Biochemist: The target is acyl-CoA thioesterase 2: MSKSLQNLINLMKLEKIEEGIYRGQSEDLGFPQVFGGQVIGQALYAAKQTVVDDRMGNSFHSYFLRPGDSHKPIVYDVEILRDGGSFSARRVSAIQNGKPIFYMTASFQSHEESFEHQNIMPDVPYPEELIPQDEIVKKMSHLLPQKMQNTLLFPCPLEMRPVKYHSPFNCPPEEPIRYVWFRSNGNMPDNPFIHQYLLGYASDFNFLPTALQPHGVGFLEKNIQIATIDHSMWFHRPFRLDDWLLYAVDSPSASGARGFVRGQIYNREGILVASTVQEGLIRKRNR

The starting design is an 86-residue minibinder: RRFDDFDDDDFTDFFAFYDYSRDYLLYLLAEAEETGDFDPLLDFLRDNIDYLRDLADDDDDDTDFFRRYADELEEVLDVIERRARR

Predicted complex (target, then binder):
Amino acid sequence: MSKSLQNLINLMKLEKIEEGIYRGQSEDLGFPQVFGGQVIGQALYAAKQTVVDDRMGNSFHSYFLRPGDSHKPIVYDVEILRDGGSFSARRVSAIQNGKPIFYMTASFQSHEESFEHQNIMPDVPYPEELIPQDEIVKKMSHLLPQKMQNTLLFPCPLEMRPVKYHSPFNCPPEEPIRYVWFRSNGNMPDNPFIHQYLLGYASDFNFLPTALQPHGVGFLEKNIQIATIDHSMWFHRPFRLDDWLLYAVDSPSASGARGFVRGQIYNREGILVASTVQEGLIRKRNR
Amino acid sequence: RRFDDFDDDDFTDFFAFYDYSRDYLLYLLAEAEETGDFDPLLDFLRDNIDYLRDLADDDDDDTDFFRRYADELEEVLDVIERRARR
Repeated sequence: MSKSLQNLINLMKLEKIEEGIYRGQSEDLGFPQVFGGQVIGQALYAAKQTVVDDRMGNSFHSYFLRPGDSHKPIVYDVEILRDGGSFSARRVSAIQNGKPIFYMTASFQSHEESFEHQNIMPDVPYPEELIPQDEIVKKMSHLLPQKMQNTLLFPCPLEMRPVKYHSPFNCPPEEPIRYVWFRSNGNMPDNPFIHQYLLGYASDFNFLPTALQPHGVGFLEKNIQIATIDHSMWFHRPFRLDDWLLYAVDSPSASGARGFVRGQIYNREGILVASTVQEGLIRKRNR
Repeated sequence: RRFDDFDDDDFTDFFAFYDYSRDYLLYLLAEAEETGDFDPLLDFLRDNIDYLRDLADDDDDDTDFFRRYADELEEVLDVIERRARR
């Protein structure tokens, strides 16, 4: 287990303040705003702590209301909505400075066998056919000052291998499709709930910018505003985040300064383990 | 300053953008070595430095990461520019 992965796992484990109220630390990576994936993962953890027994998360739906301050902890207030015979439902409010920054409704289900079907995983190169980032840094070391090599090799909790790279600046128009292999950087505990929290965290990477691709605009171009509005996820089948997962993303719509993206997450064997949707702001502002 | 222009609609995910930009820099480094064409890499470095400098504010310690990373990218740009002129 890498140090960065251990730090991320620890970040998802919240302090219980009292019944239904939890406090999460914010990872201060030098950015002024909290990463949305942190709040998703922490909120799902908080909800799960109020669910008695081993019911697994089957879905969550969330809304980003205000930017979070990365220098301050977040309070998670969990409301019990229902505990039925097979399903539990929770609402989580993430709070900073007395104001809600984020809401989530989450559902948890007892194991149940039923009808089965899924889509076929897209035909893309496997991760072994893609060059690892650390090999690139080693090959290019003669062009890089040592300080930059250390920065580029800084351990991340997740390894990402895009099947195709898309320019964040001055990109040509492209089909609104992305494929990204990802996994945790090292082995994870066997606890299946930790894998769900971190998959929620991971699902916010490489997602919304897909909606800009047909418009020939890079997501880092001057006066482009891009921000998450909502994010929903459905967990379909068991998985491990320390095994390779494929995030298959497409954008069927952009309108009204919003982009809509959807994702399907497969393991290496082609099993569909989760689905996502997100709508976000994609706005070109006047200078 | 960009942070002064923020409102409730301006929820920007700088961490995810940094993570992607780092991956893209690595991709362009590999492409430049393979093809011998450094222009895409140079253009990306210049654009990224401009982006980071626009976010940095010398009077605001909360923007220090953007300033430091831009400084590092300028060092790489200088090395690559000298290589490209040979």

Where do they meet?

Structural biologist: Every structure and outcome here is computed, not measured. The binder's helix 1 lies across target residues including F31, F35, L152, F205 and F219, and the loop before it reaches Q33 and P67. Helix 2 covers the target's P168 and F169, while helix 3 meets its F31 and the stretch from L143 to T151. Each round is compared with the best design so far, the reference.

Biochemist: What does R22Q/R83S do?

Structural biologist: R22, in helix 1, hydrogen-bonds to the target backbone at L152 and F154; R83, in helix 3, touches target L143. The pair ranks lower. Q22 still touches L152 without those bonds, S83 loses contact, and the binder shifts. The missing bonds may matter, but either change could be responsible.

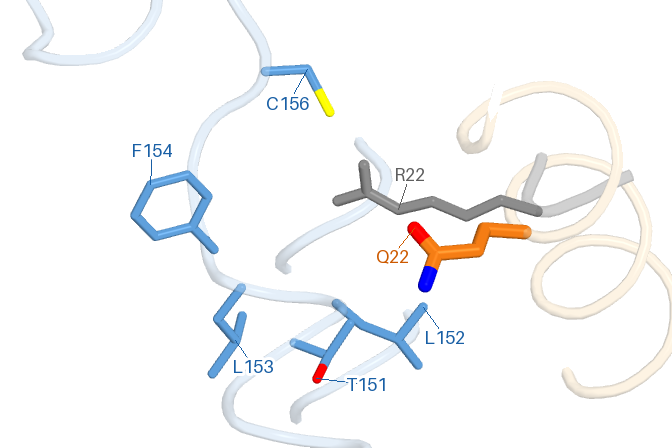
R22Q near target L152 and F154, with the old side chain gray, the new one orange and target residues blue. The close-ups each come from a single predicted structure, whose polar contacts are dashed; the discussion ignores those that don't recur across predictions.

Biochemist: And Y24G/Y51F?

Structural biologist: Y24, in helix 1, lies along the target loop from Y165 to P168; Y51, in helix 2, meets target F169 and L220. The modelled interface deteriorates sharply, and the binder cannot be placed reliably. I suspect glycine, which removes the ring and tends to destabilize helices, though Y51F may contribute.

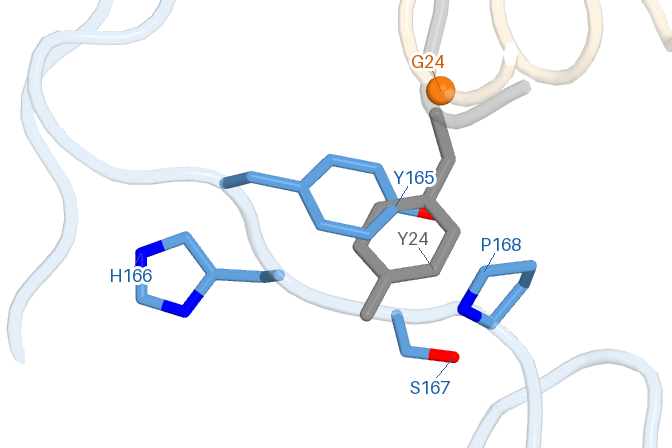
Y24G beside target Y165, H166, S167 and P168.

Biochemist: What about D19I?

Structural biologist: D19, in helix 1, rests against target F205. The change comes out ahead in the prediction and becomes the reference. I19 meets the same ring, and binder Y18 gains a hydrogen bond to the target's T151 backbone. A hydrocarbon probably suits this aromatic neighbour better than a charge that is costly to shield from water.

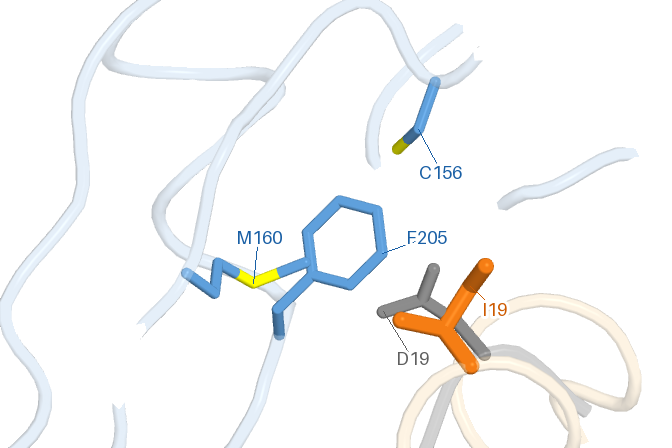
D19I with target C156, M160 and F205.

Biochemist: How does D13L/V79E fare?

Structural biologist: Loop residue D13 touches target F35, close to the like charge of target D204. V79, in helix 3, touches target L143. This ranks far lower. L13 finds no lasting partner, E79 stays against L143, and the binder moves, its F11 losing target R66 and P67. Any relief of repulsion seems outweighed, perhaps by losing aspartate's fit or placing a charge against leucine.

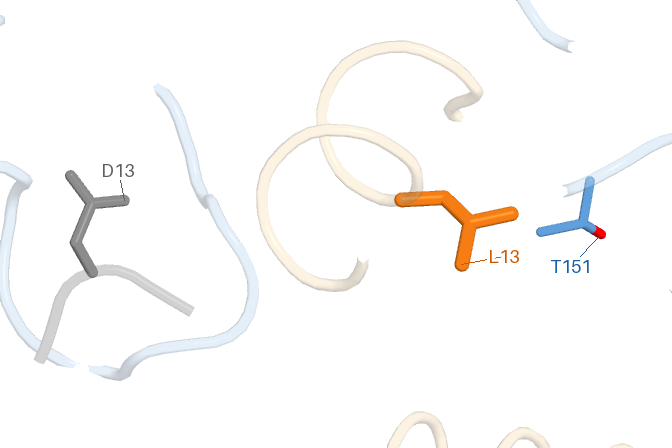
D13L near target T151, with the old binder laid onto the new pose.

Biochemist: What happens with F65K/E72I?

Structural biologist: Both are in helix 3. F65 lies against target G30 and F31; E72 touches target K147 and M148 and hydrogen-bonds to T151. The modelled interaction gets much weaker. K65 bonds to the G30 backbone, I72 disengages, and the binder settles differently. Losing aromatic packing is a plausible cause, but this round cannot separate the changes.

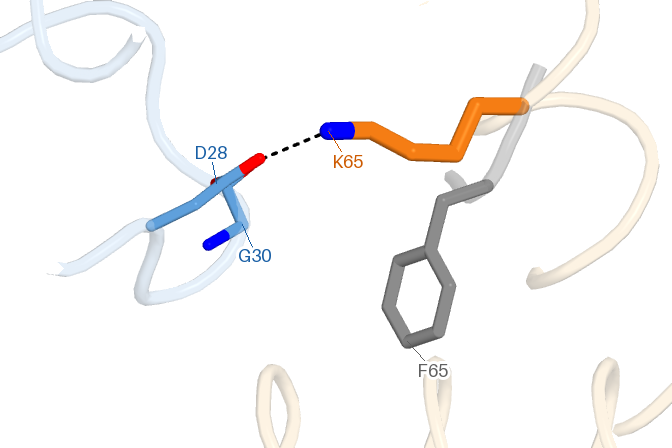
F65K near target D28 and G30, with the old binder superimposed on the new pose.

Biochemist: And F11R/R83A?

Structural biologist: Loop residue F11 contacts target L65, R66 and P67; R83 touches target L143 and, in this reference, hydrogen-bonds to H142. The ranking is about level, so the reference stays. R11 bonds to the target backbone at F64 and T228, while A83 only grazes L143. New hydrogen bonds may offset lost packing.

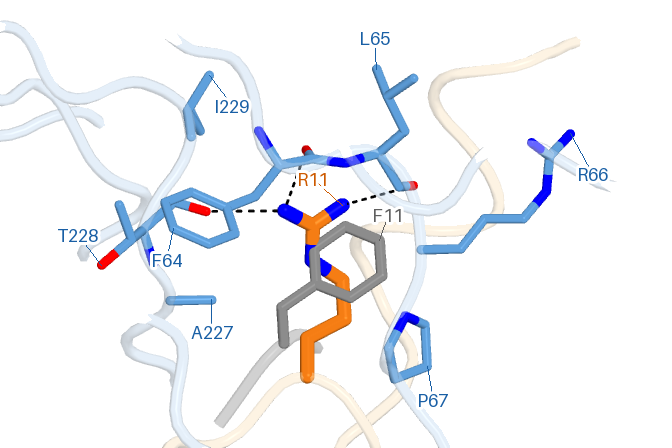
F11R among target F64 to P67 and T228.

Biochemist: What does D7R do?

Structural biologist: D7, in a loop, only brushes target Q225 and R285. The prediction hardly moves, and the change is left out. R7 just skims target Q33, so probably neither side chain contributes much.

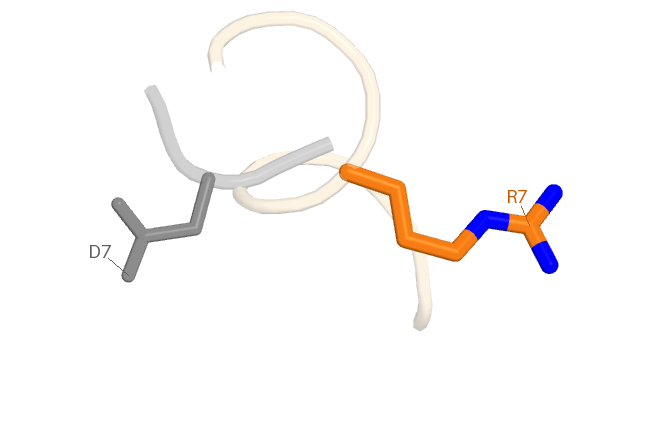
D7R, with the old binder laid onto the new pose and no target residue close enough to draw.

Biochemist: How about D9K/F65I?

Structural biologist: Loop residue D9 has no regular target partner, whereas F65 meets target G30 and F31. The pair comes out far behind in the prediction. K9 remains unengaged, I65 scarcely reaches G30, and the binder is displaced. Both replacements of F65 accompany large losses, suggesting its ring matters, although neither comes alone.

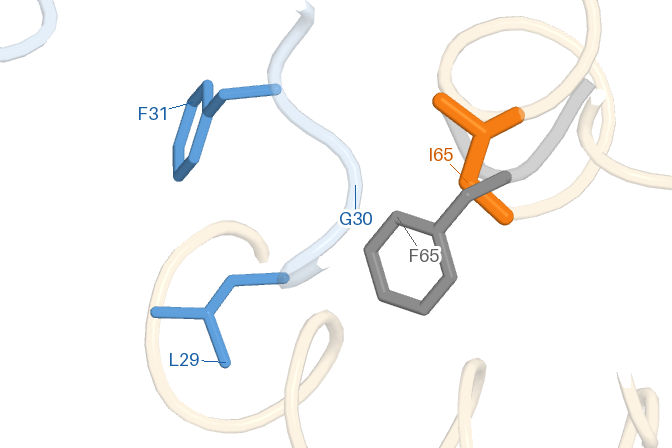
F65I beside target L29, G30 and F31.

Biochemist: And F17M?

Structural biologist: F17, in helix 1, nestles against target F219, L220 and I226. The design ranks about the same, and F17 stays. M17 keeps F219 and L220 but loses I226; a flexible hydrophobic chain apparently serves nearly as well here.

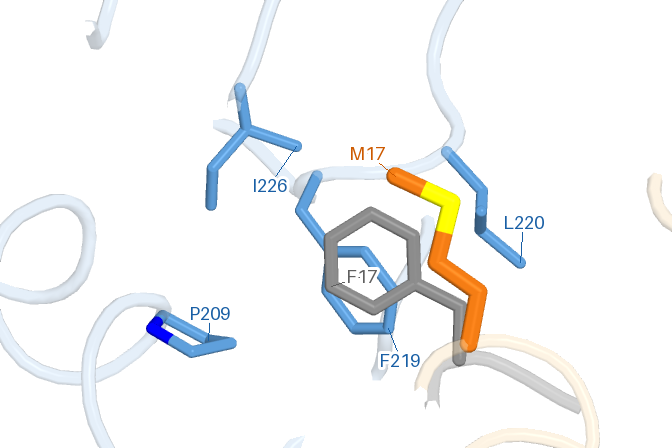
F17M with target P209, F219, L220 and I226.

Biochemist: What comes of D62E/E72N?

Structural biologist: Loop residue D62 touches and hydrogen-bonds to target H71; E72 meets target K147, M148 and T151. The result is roughly a tie, and neither change is kept. E62 preserves the H71 contacts, while N72 bonds to K147 and T151 and touches M148. Both seem to fill their predecessors' roles.

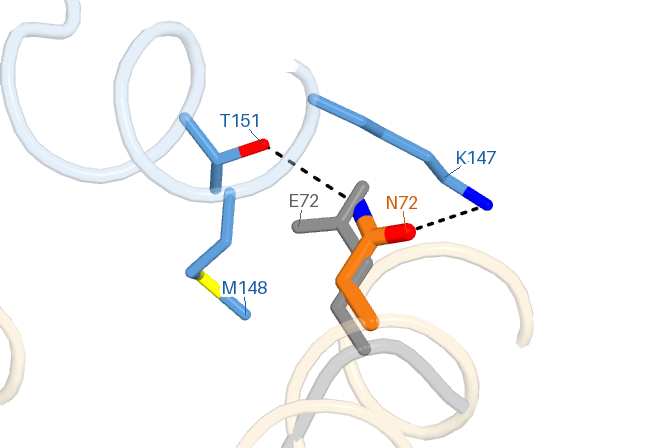
E72N facing target K147, M148 and T151.

Biochemist: What about R22K/Y69L?

Structural biologist: R22 touches target L152 and bonds to its backbone; Y69, in helix 3, leans on target M148 and T151. The modelled interface deteriorates greatly. K22 retains both L152 interactions, but L69 loses contact, and binder F11 and A16 lose packing elsewhere. Leucine may be too short to replace tyrosine, though R22K could share the blame.

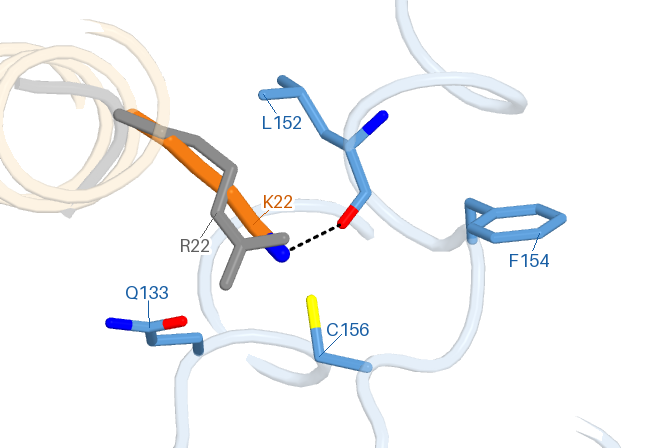
R22K near target Q133, L152, F154 and C156.

Biochemist: And E72D?

Structural biologist: E72 touches target K147 and M148 and bonds to T151. The modelled interaction is essentially unchanged, so the reference stands. D72 forms a salt bridge with K147, perhaps compensating for the M148 and T151 contacts it gives up.

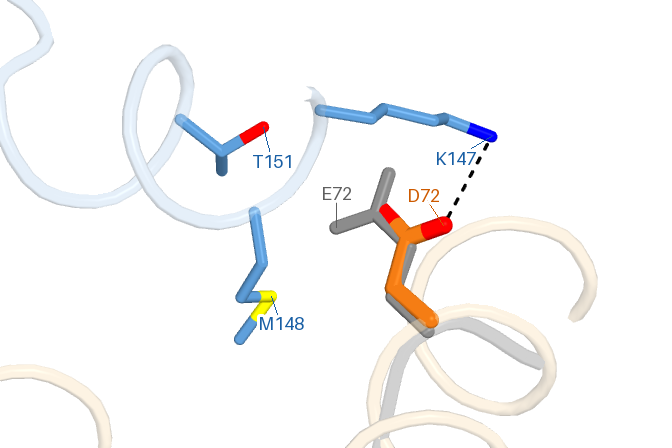
E72D alongside target K147, M148 and T151.

Biochemist: How does T12V/D59F fare?

Structural biologist: Both sit in loops. T12 hydrogen-bonds through its backbone to target Q33; D59 has no consistent contact. The pair ranks higher and joins D19I in the reference. V12 keeps the backbone bond, and F59 lies against target P32. Binder R2, D5 and F6 gain contacts with target K222, R285 and Q225 respectively, although binder F14 loses target F31. Aromatic rings pair well with proline, which could explain the gain, but valine might also help arrange its loop.

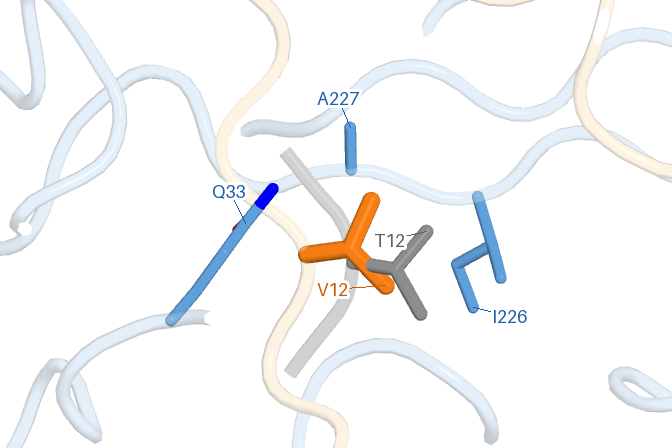
T12V with target Q33, I226 and A227.

Biochemist: What does F44L do?

Structural biologist: F44, in helix 2, covers target P168 and F169. This change ranks far lower. L44 touches the same pair, while binder D10 and F11 lose target A227 and F35 respectively. The local contacts don't explain so large a drop; perhaps the ring fits better or supports the binder's fold.

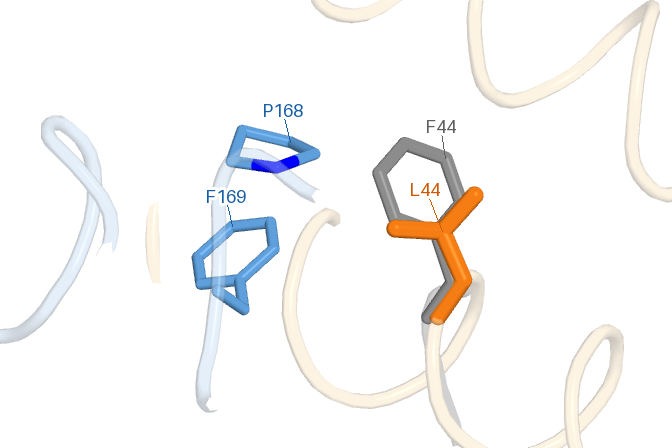
F44L against target P168 and F169.

Biochemist: And E72I alone?

Structural biologist: E72 still meets target K147, M148 and T151. The ranking holds about steady, and glutamate stays. I72 touches M148 and T151 without the hydrogen bond, which therefore looks dispensable. That points toward F65K as the trouble in F65K/E72I, although the reference has since changed.

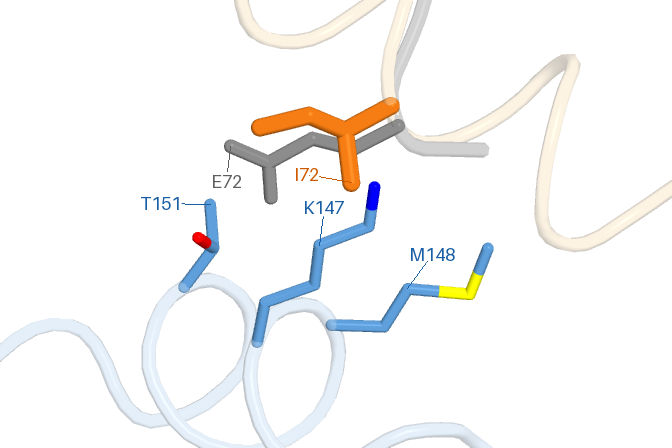
E72I next to target K147, M148 and T151.

Biochemist: Which design is best overall?

Structural biologist: The one carrying T12V/D19I/D59F, which ranks far higher than the start and has a confidently predicted interface: RRFDDFDDDDFVDFFAFYIYSRDYLLYLLAEAEETGDFDPLLDFLRDNIDYLRDLADDFDDDTDFFRRYADELEEVLDVIERRARR

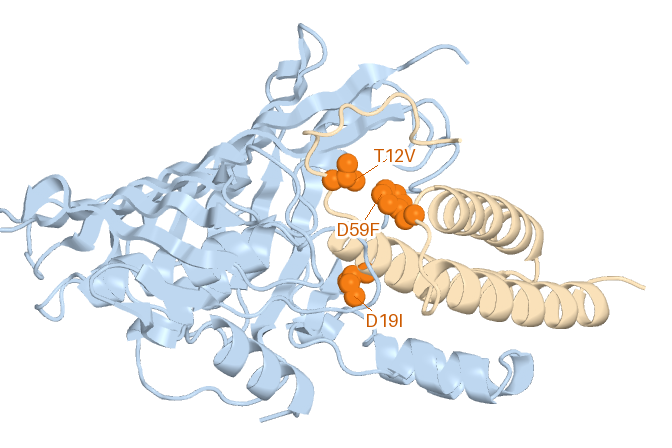
The whole final complex, with the target pale blue, the binder pale orange and the T12V/D19I/D59F side chains as orange spheres.

Biochemist: So what does this target want from a binder?

Structural biologist: The predictions favor broad hydrophobic contact, centred on helix 1. They prefer isoleucine to aspartate at binder position 19, against target F205, and phenylalanine to leucine at 44, against target P168 and F169. V12 and F59 are favored together, with the ring against target P32.

Paired changes suggest, less firmly, keeping the binder's aromatic Y24 along target Y165 to P168, F65 at target F31, and Y69 at target M148 and T151. They also support a positively charged hydrogen-bond donor at 22, facing the target backbone. Position 17 accepts phenylalanine or methionine, and 72 tolerates acidic, polar or hydrophobic side chains.

The predictions argue against shrinking the rings at 24, 44, 65 and 69, and against replacing D13 with leucine while adding a charge at 79.